Shaping a nanobody against a helix-turn-helix domain-containing protein

The starting design is a 117-residue nanobody, modelled with all three binding loops (CDRs) and part of its framework against a helix-turn-helix domain-containing protein. All structures here are computed, and every verdict on binding is a prediction drawn from a modelled interface, with nothing measured.

Target: MYLTIEETAEYLSMPAAAVEKLVQQKKIRAIFDGEQYLIYKEQFKTHLEQMEKYKRLVEEVLNEPIPEDRDIKDED

Starting design: QVQLQESGGGLVQPGGSLRLSCAASGSISDYNSVGWYRQAPGKQRELVAAIDDGGDTLYADSVKGRFTISRDNAKNTVYLQMNSLKPEDTAVYYCTATYGAKGKQYWGQGTQVTVSS

Co-folded model of the target and the binder:
């Protein structure tokens, strides 16, 4: 079952912007369908330790300093 | 930037098979996903198949059960095995690699697949 970024954010109880960053950092696997990323839900089905991992990654993403231009650079 | 080069296209009869290959100039493991699109004359380009770094795949409904995407990270190559080909599969097939939060896509030049008697 594939979820959008917003649906994944609801499923993991985190902000959609955090899911986007985790996708960009390849900490969440996703496939682009030509319009949006689709995220296979089963990658989160493992044990409680995986859920705690994603909670910690969200905290790190939200507390990061002003980001480098790397993401913007790839758009140019 | 990655450069992508497709090969393996050609003319085949209905019911036949072809295997497409896509050689990448860099590591395909650096991308969120890699895959294949196709565009037939007069139609919009459509996703055929994609695969992420963990091996999860996505297929268009029209090719499920007939096409198989795979990747070889050591060779930086993506494959599309096409079986039971139909005339409606006739298109230019493009290899893609997708990167970043906005899904920026890098494209090959395309390889023609023609399914005709």
């Amino acid at each position: 079952m594939y979820l959008t970024i917003e649906e994944t954010a609801e499923y993991l109880s985190m902000p959609a912007a955090a899911v986007e960053k985790l996708v960009q950092q390849k900490k969440i696997r996703a496939i682009f369908d030509g319009e949006q990323y689709l995220i296979y839900k089963e990658q989160f089905k493992t044990h409680l330790e995986q859920m705690e991992k994603y909670k910690r990654l969200v905290e790190e993403v939200l507390n990061e300093p002003i980001p480098e231009d790397r993401d913007i650079k790839d758009e140019d | 930037q990655v450069q992508l080069q497709e090969s393996g296209g050609g003319l085949v009869q209905p019911g036949g098979s072809l295997r497409l290959s896509c050689a990448a100039s860099g590591s395909i493991s650096d991308y969120n996903s890699v895959g294949w699109y196709r565009q037939a004359p007069g139609k919009q380009r459509e996703l055929v198949a994609a695969i992420d770094d963990g091996g999860d795949t996505l297929y268009a409904d029209s090719v499920k059960g007939r096409f198989t995407i795979s990747r070889d990270n050591a060779k930086n190559t993506v494959y599309l095995q096409m079986n039971s080909l139909k005339p409606e599969d006739t298109a230019v097939y493009y290899c893609t690699a997708t990167y970043g939060a906005k899904g920026k896509q890098y494209w090959g030049q395309g390889t023609q697949v023609t399914v005709s008697s």

Numbering is sequential along each chain, rather than by an antibody scheme. CDR1 hydrogen-bonds to the target's V23 and K26. CDR2 covers the target's Y2, I31 and Y40 and forms salt bridges with its K26 and R29, while CDR3 lies against the target's Q24, F32 and Y37. The framework meets the target's D33 and G34. Each candidate mutates the running best and is compared with it.

Q: What does Y31→F/S33→D do in CDR1?

A: The candidate ranks lower, with no reliable placement on the target. The binder's Y31 used its backbone to bond with target K26, which phenylalanine could also do, and its S33 rested against target I31. Neither mutation can be blamed separately.

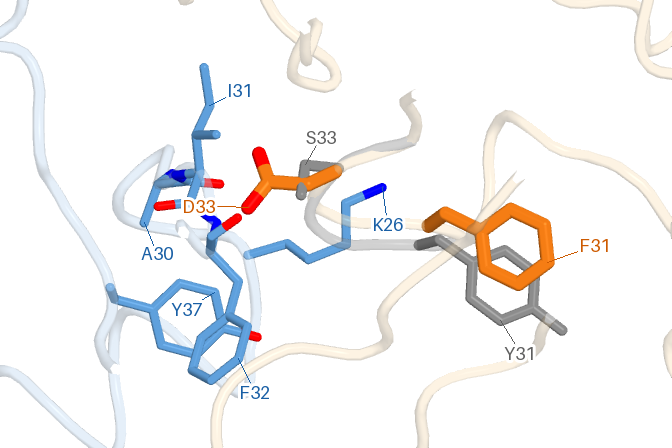
Y31→F/S33→D on the earlier pose near target K26 and I31, with old side chains gray, new ones orange and target residues blue. The close-ups each come from a single predicted structure, whose polar contacts are dashed; the text counts only contacts that most of the models share.

Q: How does D53→N/D56→V fare in CDR2?

A: It is predicted to bind more tightly and becomes the running best. The aspartates formed salt bridges with target K26 and R29. Now N53 only grazes those residues, while V56 nestles against target Y2, I31 and Y40. The binder's S29 also loses its backbone bond to K26. Burying valine in a hydrophobic patch may outweigh the lost charge pairs, though the mutations share the credit.

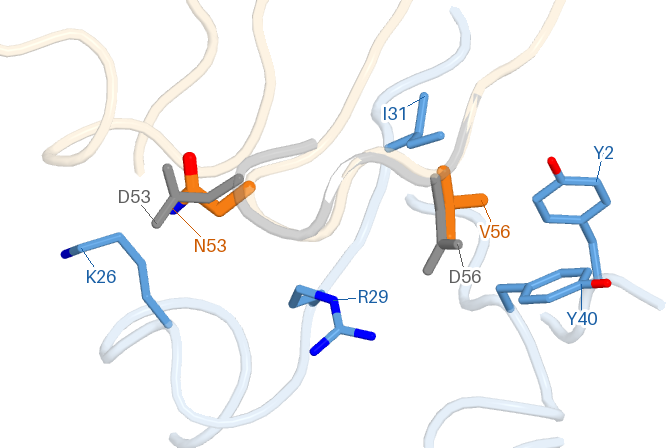
D53→N/D56→V with target Y2, K26, R29, I31 and Y40.

Q: What about N32→Q/D52→Q/Y99→S/K102→R, across all three loops?

A: Predicted binding is far weaker, and the pose becomes uncertain. The binder's N32 hydrogen-bonded to the target's V23 backbone and Y37, and its D52 paired with target R29. Glutamine is longer than either and lacks aspartate's charge, so both anchors may suffer. Binder Y99 and K102 had only marginal contact.

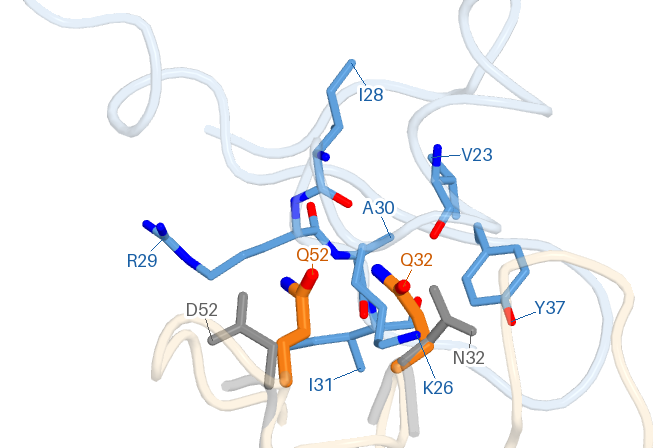
N32→Q and D52→Q on the earlier pose near target V23, R29 and Y37.

Q: Where does S33→R/T57→S rank?

A: Far lower, without a dependable pose. In the running best, binder S33 bonds to the backbone of target F32, a close approach that may leave no room for arginine. Binder T57 reaches target Y2 through its backbone, which serine retains, so arginine is the likelier culprit.

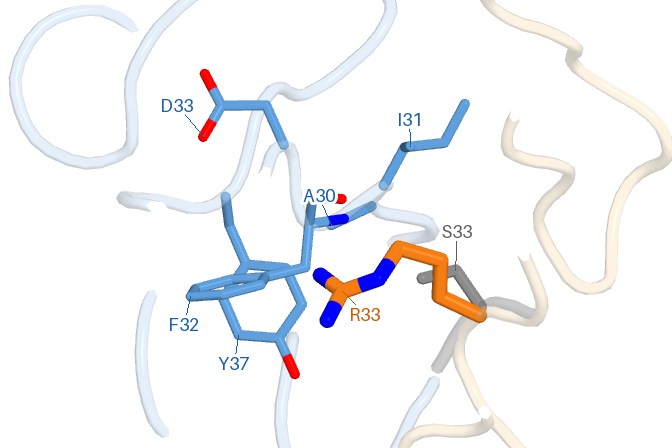
S33→R on the earlier pose beside target I31, F32 and D33.

Q: What follows from N32→K/Y99→N in CDR1 and CDR3?

A: The pair is predicted to weaken binding greatly, leaving no trustworthy complex. Lysine cannot reproduce the short amide with which binder N32 bonded to target V23 and Y37. Binder Y99 only brushed target K26 and Y37, although losing its ring could also affect the loop.

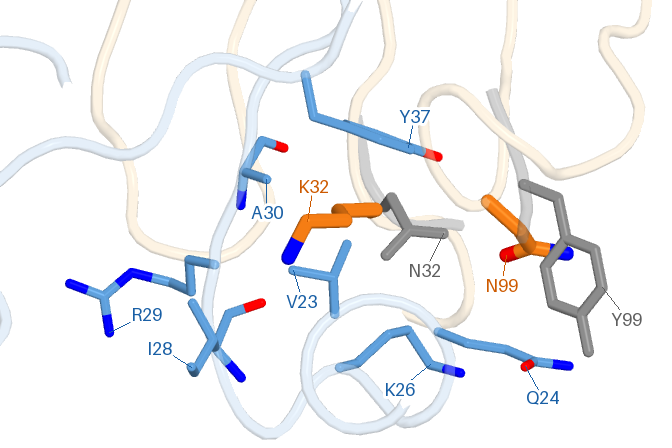
N32→K/Y99→N on the earlier pose near target V23, K26 and Y37.

Q: What happens with A50→Y/G54→N in CDR2?

A: The candidate ranks far lower and finds no convincing pose. Binder A50 lay at the edge of target I31 and F32, and G54 just reached target R29. Light contact need not mean spare room: tyrosine may crowd the interface, and replacing glycine may strain the turn.

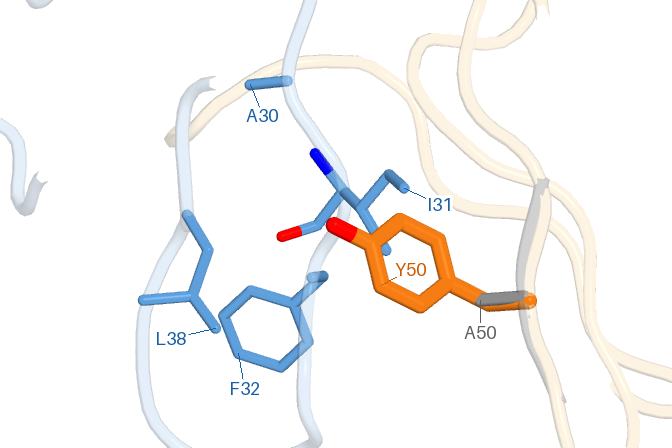
A50→Y on the earlier pose near target I31, F32 and L38.

Q: How does S33→D/T57→I/T98→V/G100→A compare?

A: It is predicted to bind far more weakly, and its placement is unresolved. Binder S33, T57 and G100 hydrogen-bonded to target F32, Y2 and Y37 respectively, while T98 lay against target F32 and Y37. Even a methyl group at G100 could shift the bonding backbone, but the cause is not isolated.

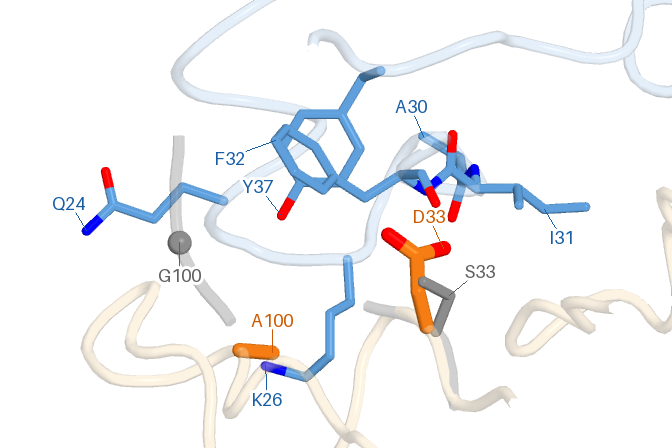
S33→D and G100→A on the earlier pose near target I31, F32 and Y37.

Q: What comes of S29→T/S33→D/Y99→F/A101→L in CDR1 and CDR3?

A: These mutations are predicted to strengthen binding, and all four are carried forward. Binder A101 merely skimmed the target's helix, whereas L101 leans on its E20 and Q24, plausibly covering the nonpolar stems of their side chains. Binder D33 keeps serine's bond to the target's F32 backbone and adds contact with I31. Binder T29 and F99 stay peripheral. The gain belongs to the group, but it shows that aspartate at binder position 33, present in earlier losing candidates, can be accommodated.

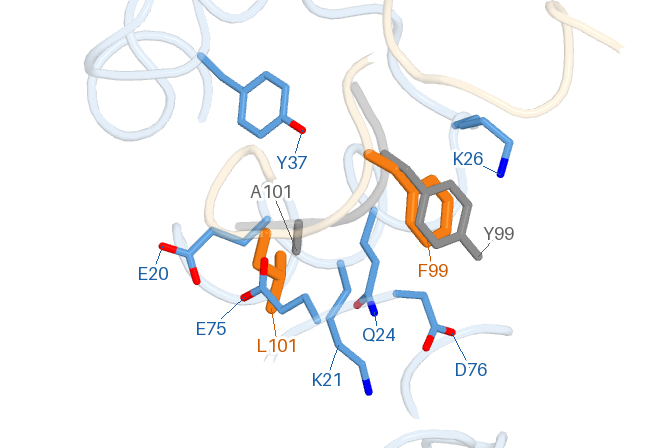
A101→L and Y99→F, with the old binder laid on the new pose, near target E20, Q24 and Y37.

Q: What is the effect of Y31→R/N32→D/D33→L/L101→K?

A: The ranking falls sharply, and no clear pose emerges. Binder Y31 had little contact with target K26, but the other positions were well engaged. Aspartate cannot donate hydrogen bonds as N32 did, leucine lacks D33's polar group beside target F32, and lysine puts a charge where L101 met the helix. Any of these could contribute.

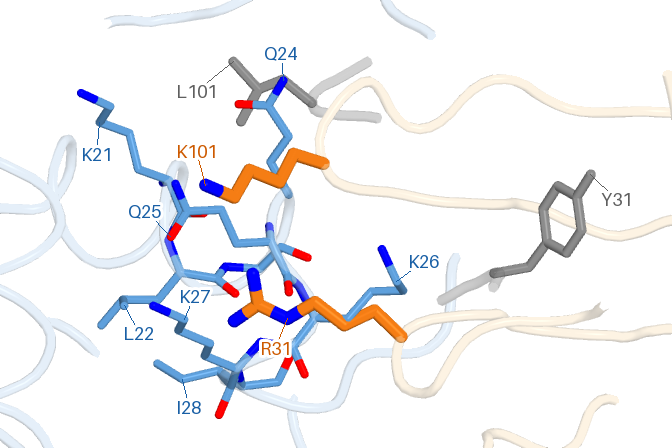
L101→K and Y31→R on the earlier pose near target V23, Q24 and K26.

Q: How does T98→L/K102→R do in CDR3?

A: Much weaker binding is predicted, with the docking left in doubt. Binder T98 fitted against the rings of target F32 and Y37, while K102 scarcely reached F32. Arginine preserves the charge, so leucine's extra bulk or missing hydroxyl seems the more probable cause.

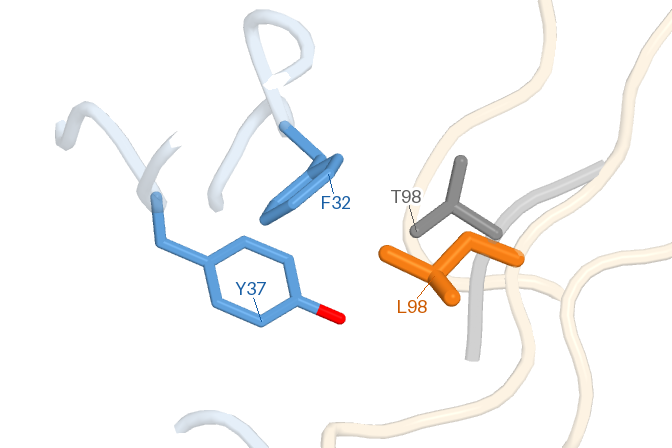
T98→L on the earlier pose beside target F32 and Y37.

Q: And T29→S/D52→S/L101→G/K104→R?

A: This candidate ranks far lower and has no secure pose. Serine cannot make binder D52's salt bridge with target R29, and glycine removes the side chain that covered target E20 and Q24. Binder T29 and K104 had little or no contact, making the other mutations stronger suspects.

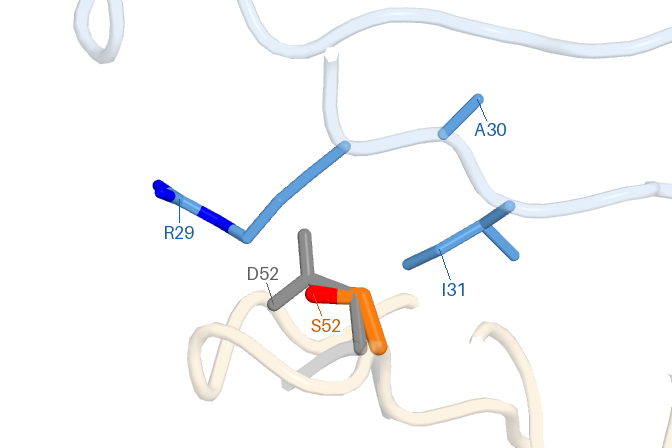
D52→S on the earlier pose near target R29, A30 and I31.

Q: What does F99→Y do alone in CDR3?

A: Predicted binding is essentially unchanged, so the running best keeps F99. Phenylalanine lightly touched target Q24, K26 and Y37, whereas tyrosine meets D71, I72 and K73 in the target's tail. These new contacts bring no clear benefit. Since this reverses Y99→F, that mutation probably contributed little to the earlier gain.

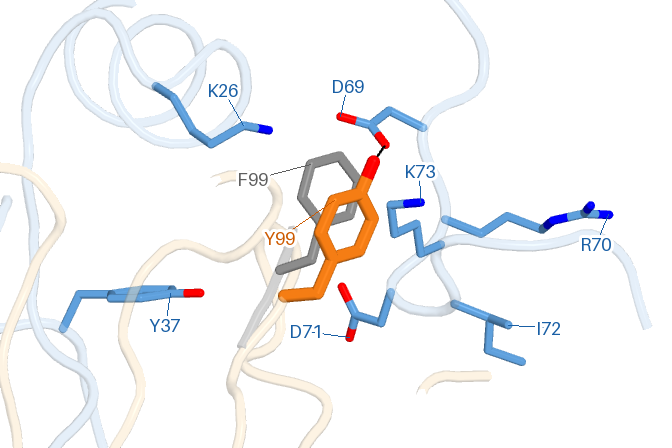
F99→Y with target K26, Y37, D71, I72 and K73.

Q: Where does N53→Q/L58→D/T98→A/L101→I land?

A: It ranks much lower, with no credible arrangement of the partners. Binder L58 covered target Y2 and I31, a hydrophobic surface poorly suited to aspartate. Alanine offers less than T98 to target F32 and Y37, and isoleucine changes the shape presented to target E20 and Q24. Binder N53 was only at the fringe of target R29.

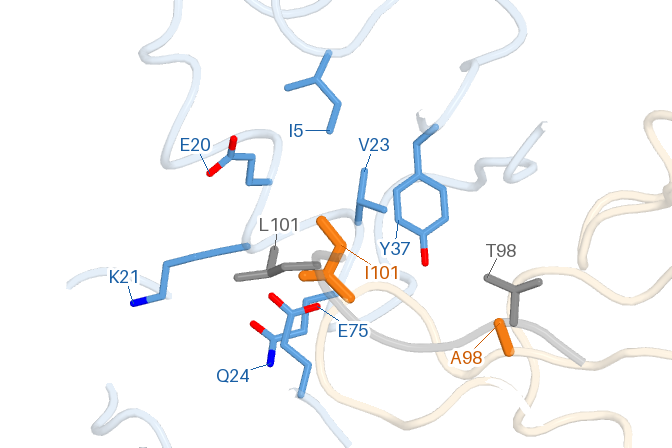
L101→I and T98→A on the earlier pose near target E20, Q24 and Y37.

Q: What does I51→L/G54→W bring to CDR2?

A: It is predicted to weaken binding substantially, and the pose is unreliable. Binder I51 and G54 made only glancing contact with target I31 and R29, so lost contacts explain little. Both candidates replacing G54 fare badly, consistent with a turn that needs glycine, though each carries another mutation.

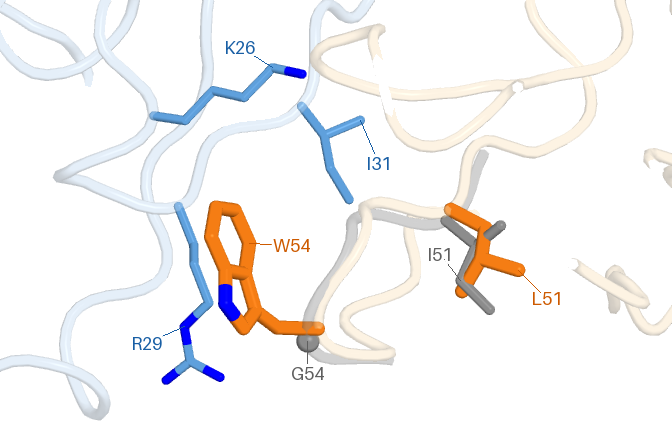
I51→L/G54→W with target K26, R29 and I31.

Q: How does N32→T/D33→S/L58→F/G100→A turn out?

A: The candidate is predicted to bind much more weakly, with no settled pose. Threonine may not span binder N32's bonds to target V23 and Y37. Phenylalanine enlarges L58 against target Y2 and I31, and alanine may disturb G100's backbone bond to target Y37. Serine at 33 has already bonded to target F32, so it is less suspect.

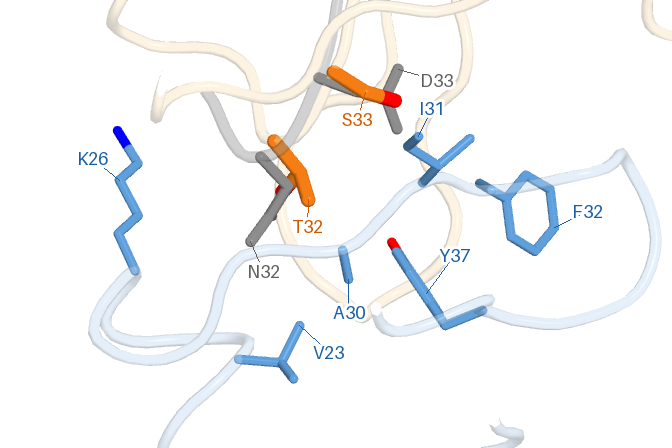
N32→T and D33→S with target V23, I31, F32 and Y37.

Q: What results from Y31→F/G54→N/L101→A/K102→Y?

A: It ranks far lower, and the model cannot place it firmly. Alanine gives up leucine's reach toward target E20 and Q24, yet earlier designs docked with A101, so that alone seems insufficient. Binder Y31, G54 and K102 only skirted target K26, R29 and F32, and their contacts leave the drop unexplained.

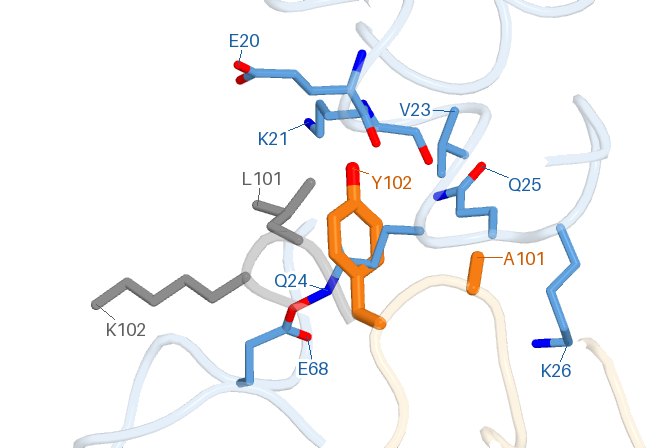
L101→A and K102→Y on the earlier pose near target E20, Q24 and K26.

Q: What does K104→E do alone in CDR3?

A: It is predicted to bind far more tightly and becomes the running best. Neither lysine nor glutamate holds a steady contact with the target, and binder Q105 loses its contact with target F32. The contacts do not explain the gain. The charge reversal may act indirectly, perhaps through the loop's shape.

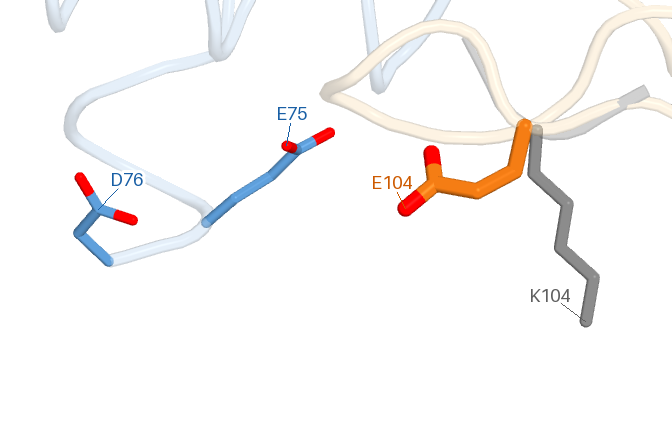
K104→E with target E75 and D76.

The best design overall carries S29→T/S33→D/D53→N/D56→V/Y99→F/A101→L/K104→E. It ranks far higher than the start, and its predicted interface is moderately confident.

Final design: QVQLQESGGGLVQPGGSLRLSCAASGSITDYNDVGWYRQAPGKQRELVAAIDNGGVTLYADSVKGRFTISRDNAKNTVYLQMNSLKPEDTAVYYCTATFGLKGEQYWGQGTQVTVSS

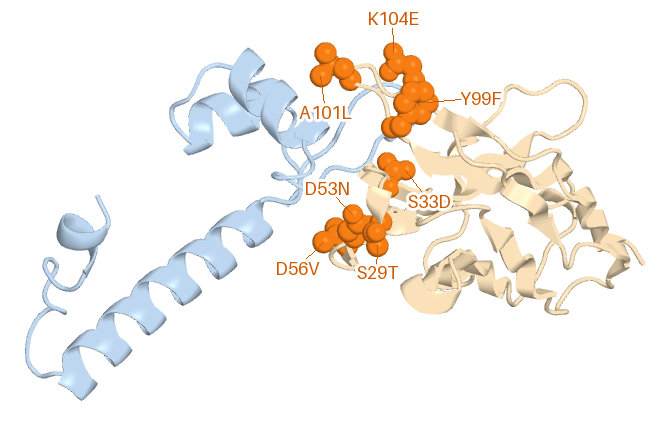
The final complex, with the target pale blue, the binder pale orange and side chains that differ from the start as orange spheres.

The predictions favor a binder that combines compact hydrophobic side chains with short polar ones. The target's Y2, I31 and Y40 patch suits binder V56 and L58, and its helix at E20 and Q24 suits L101. Binder D52 supplies a negative charge to target R29, N32 offers an amide to target V23 and Y37, and D33 bonds to the target's F32 backbone, as serine also can. A small T98 fits against target F32 and Y37. The backbones of binder D30, T57 and G100 bond to target K26, Y2 and Y37, while framework Y37 and L47 meet target G34 and D33.

The predictions also favor glutamate over lysine at binder position 104, the only gain traced to a single mutation, and accept either phenylalanine or tyrosine at 99. They disfavor replacing binder N32, D52, T98, G54 or G100, adding bulk at 33 or 50, and putting a charge at 58 or 101. Those cautions come from combined mutations with uncertain poses, so they are less firm for any single position.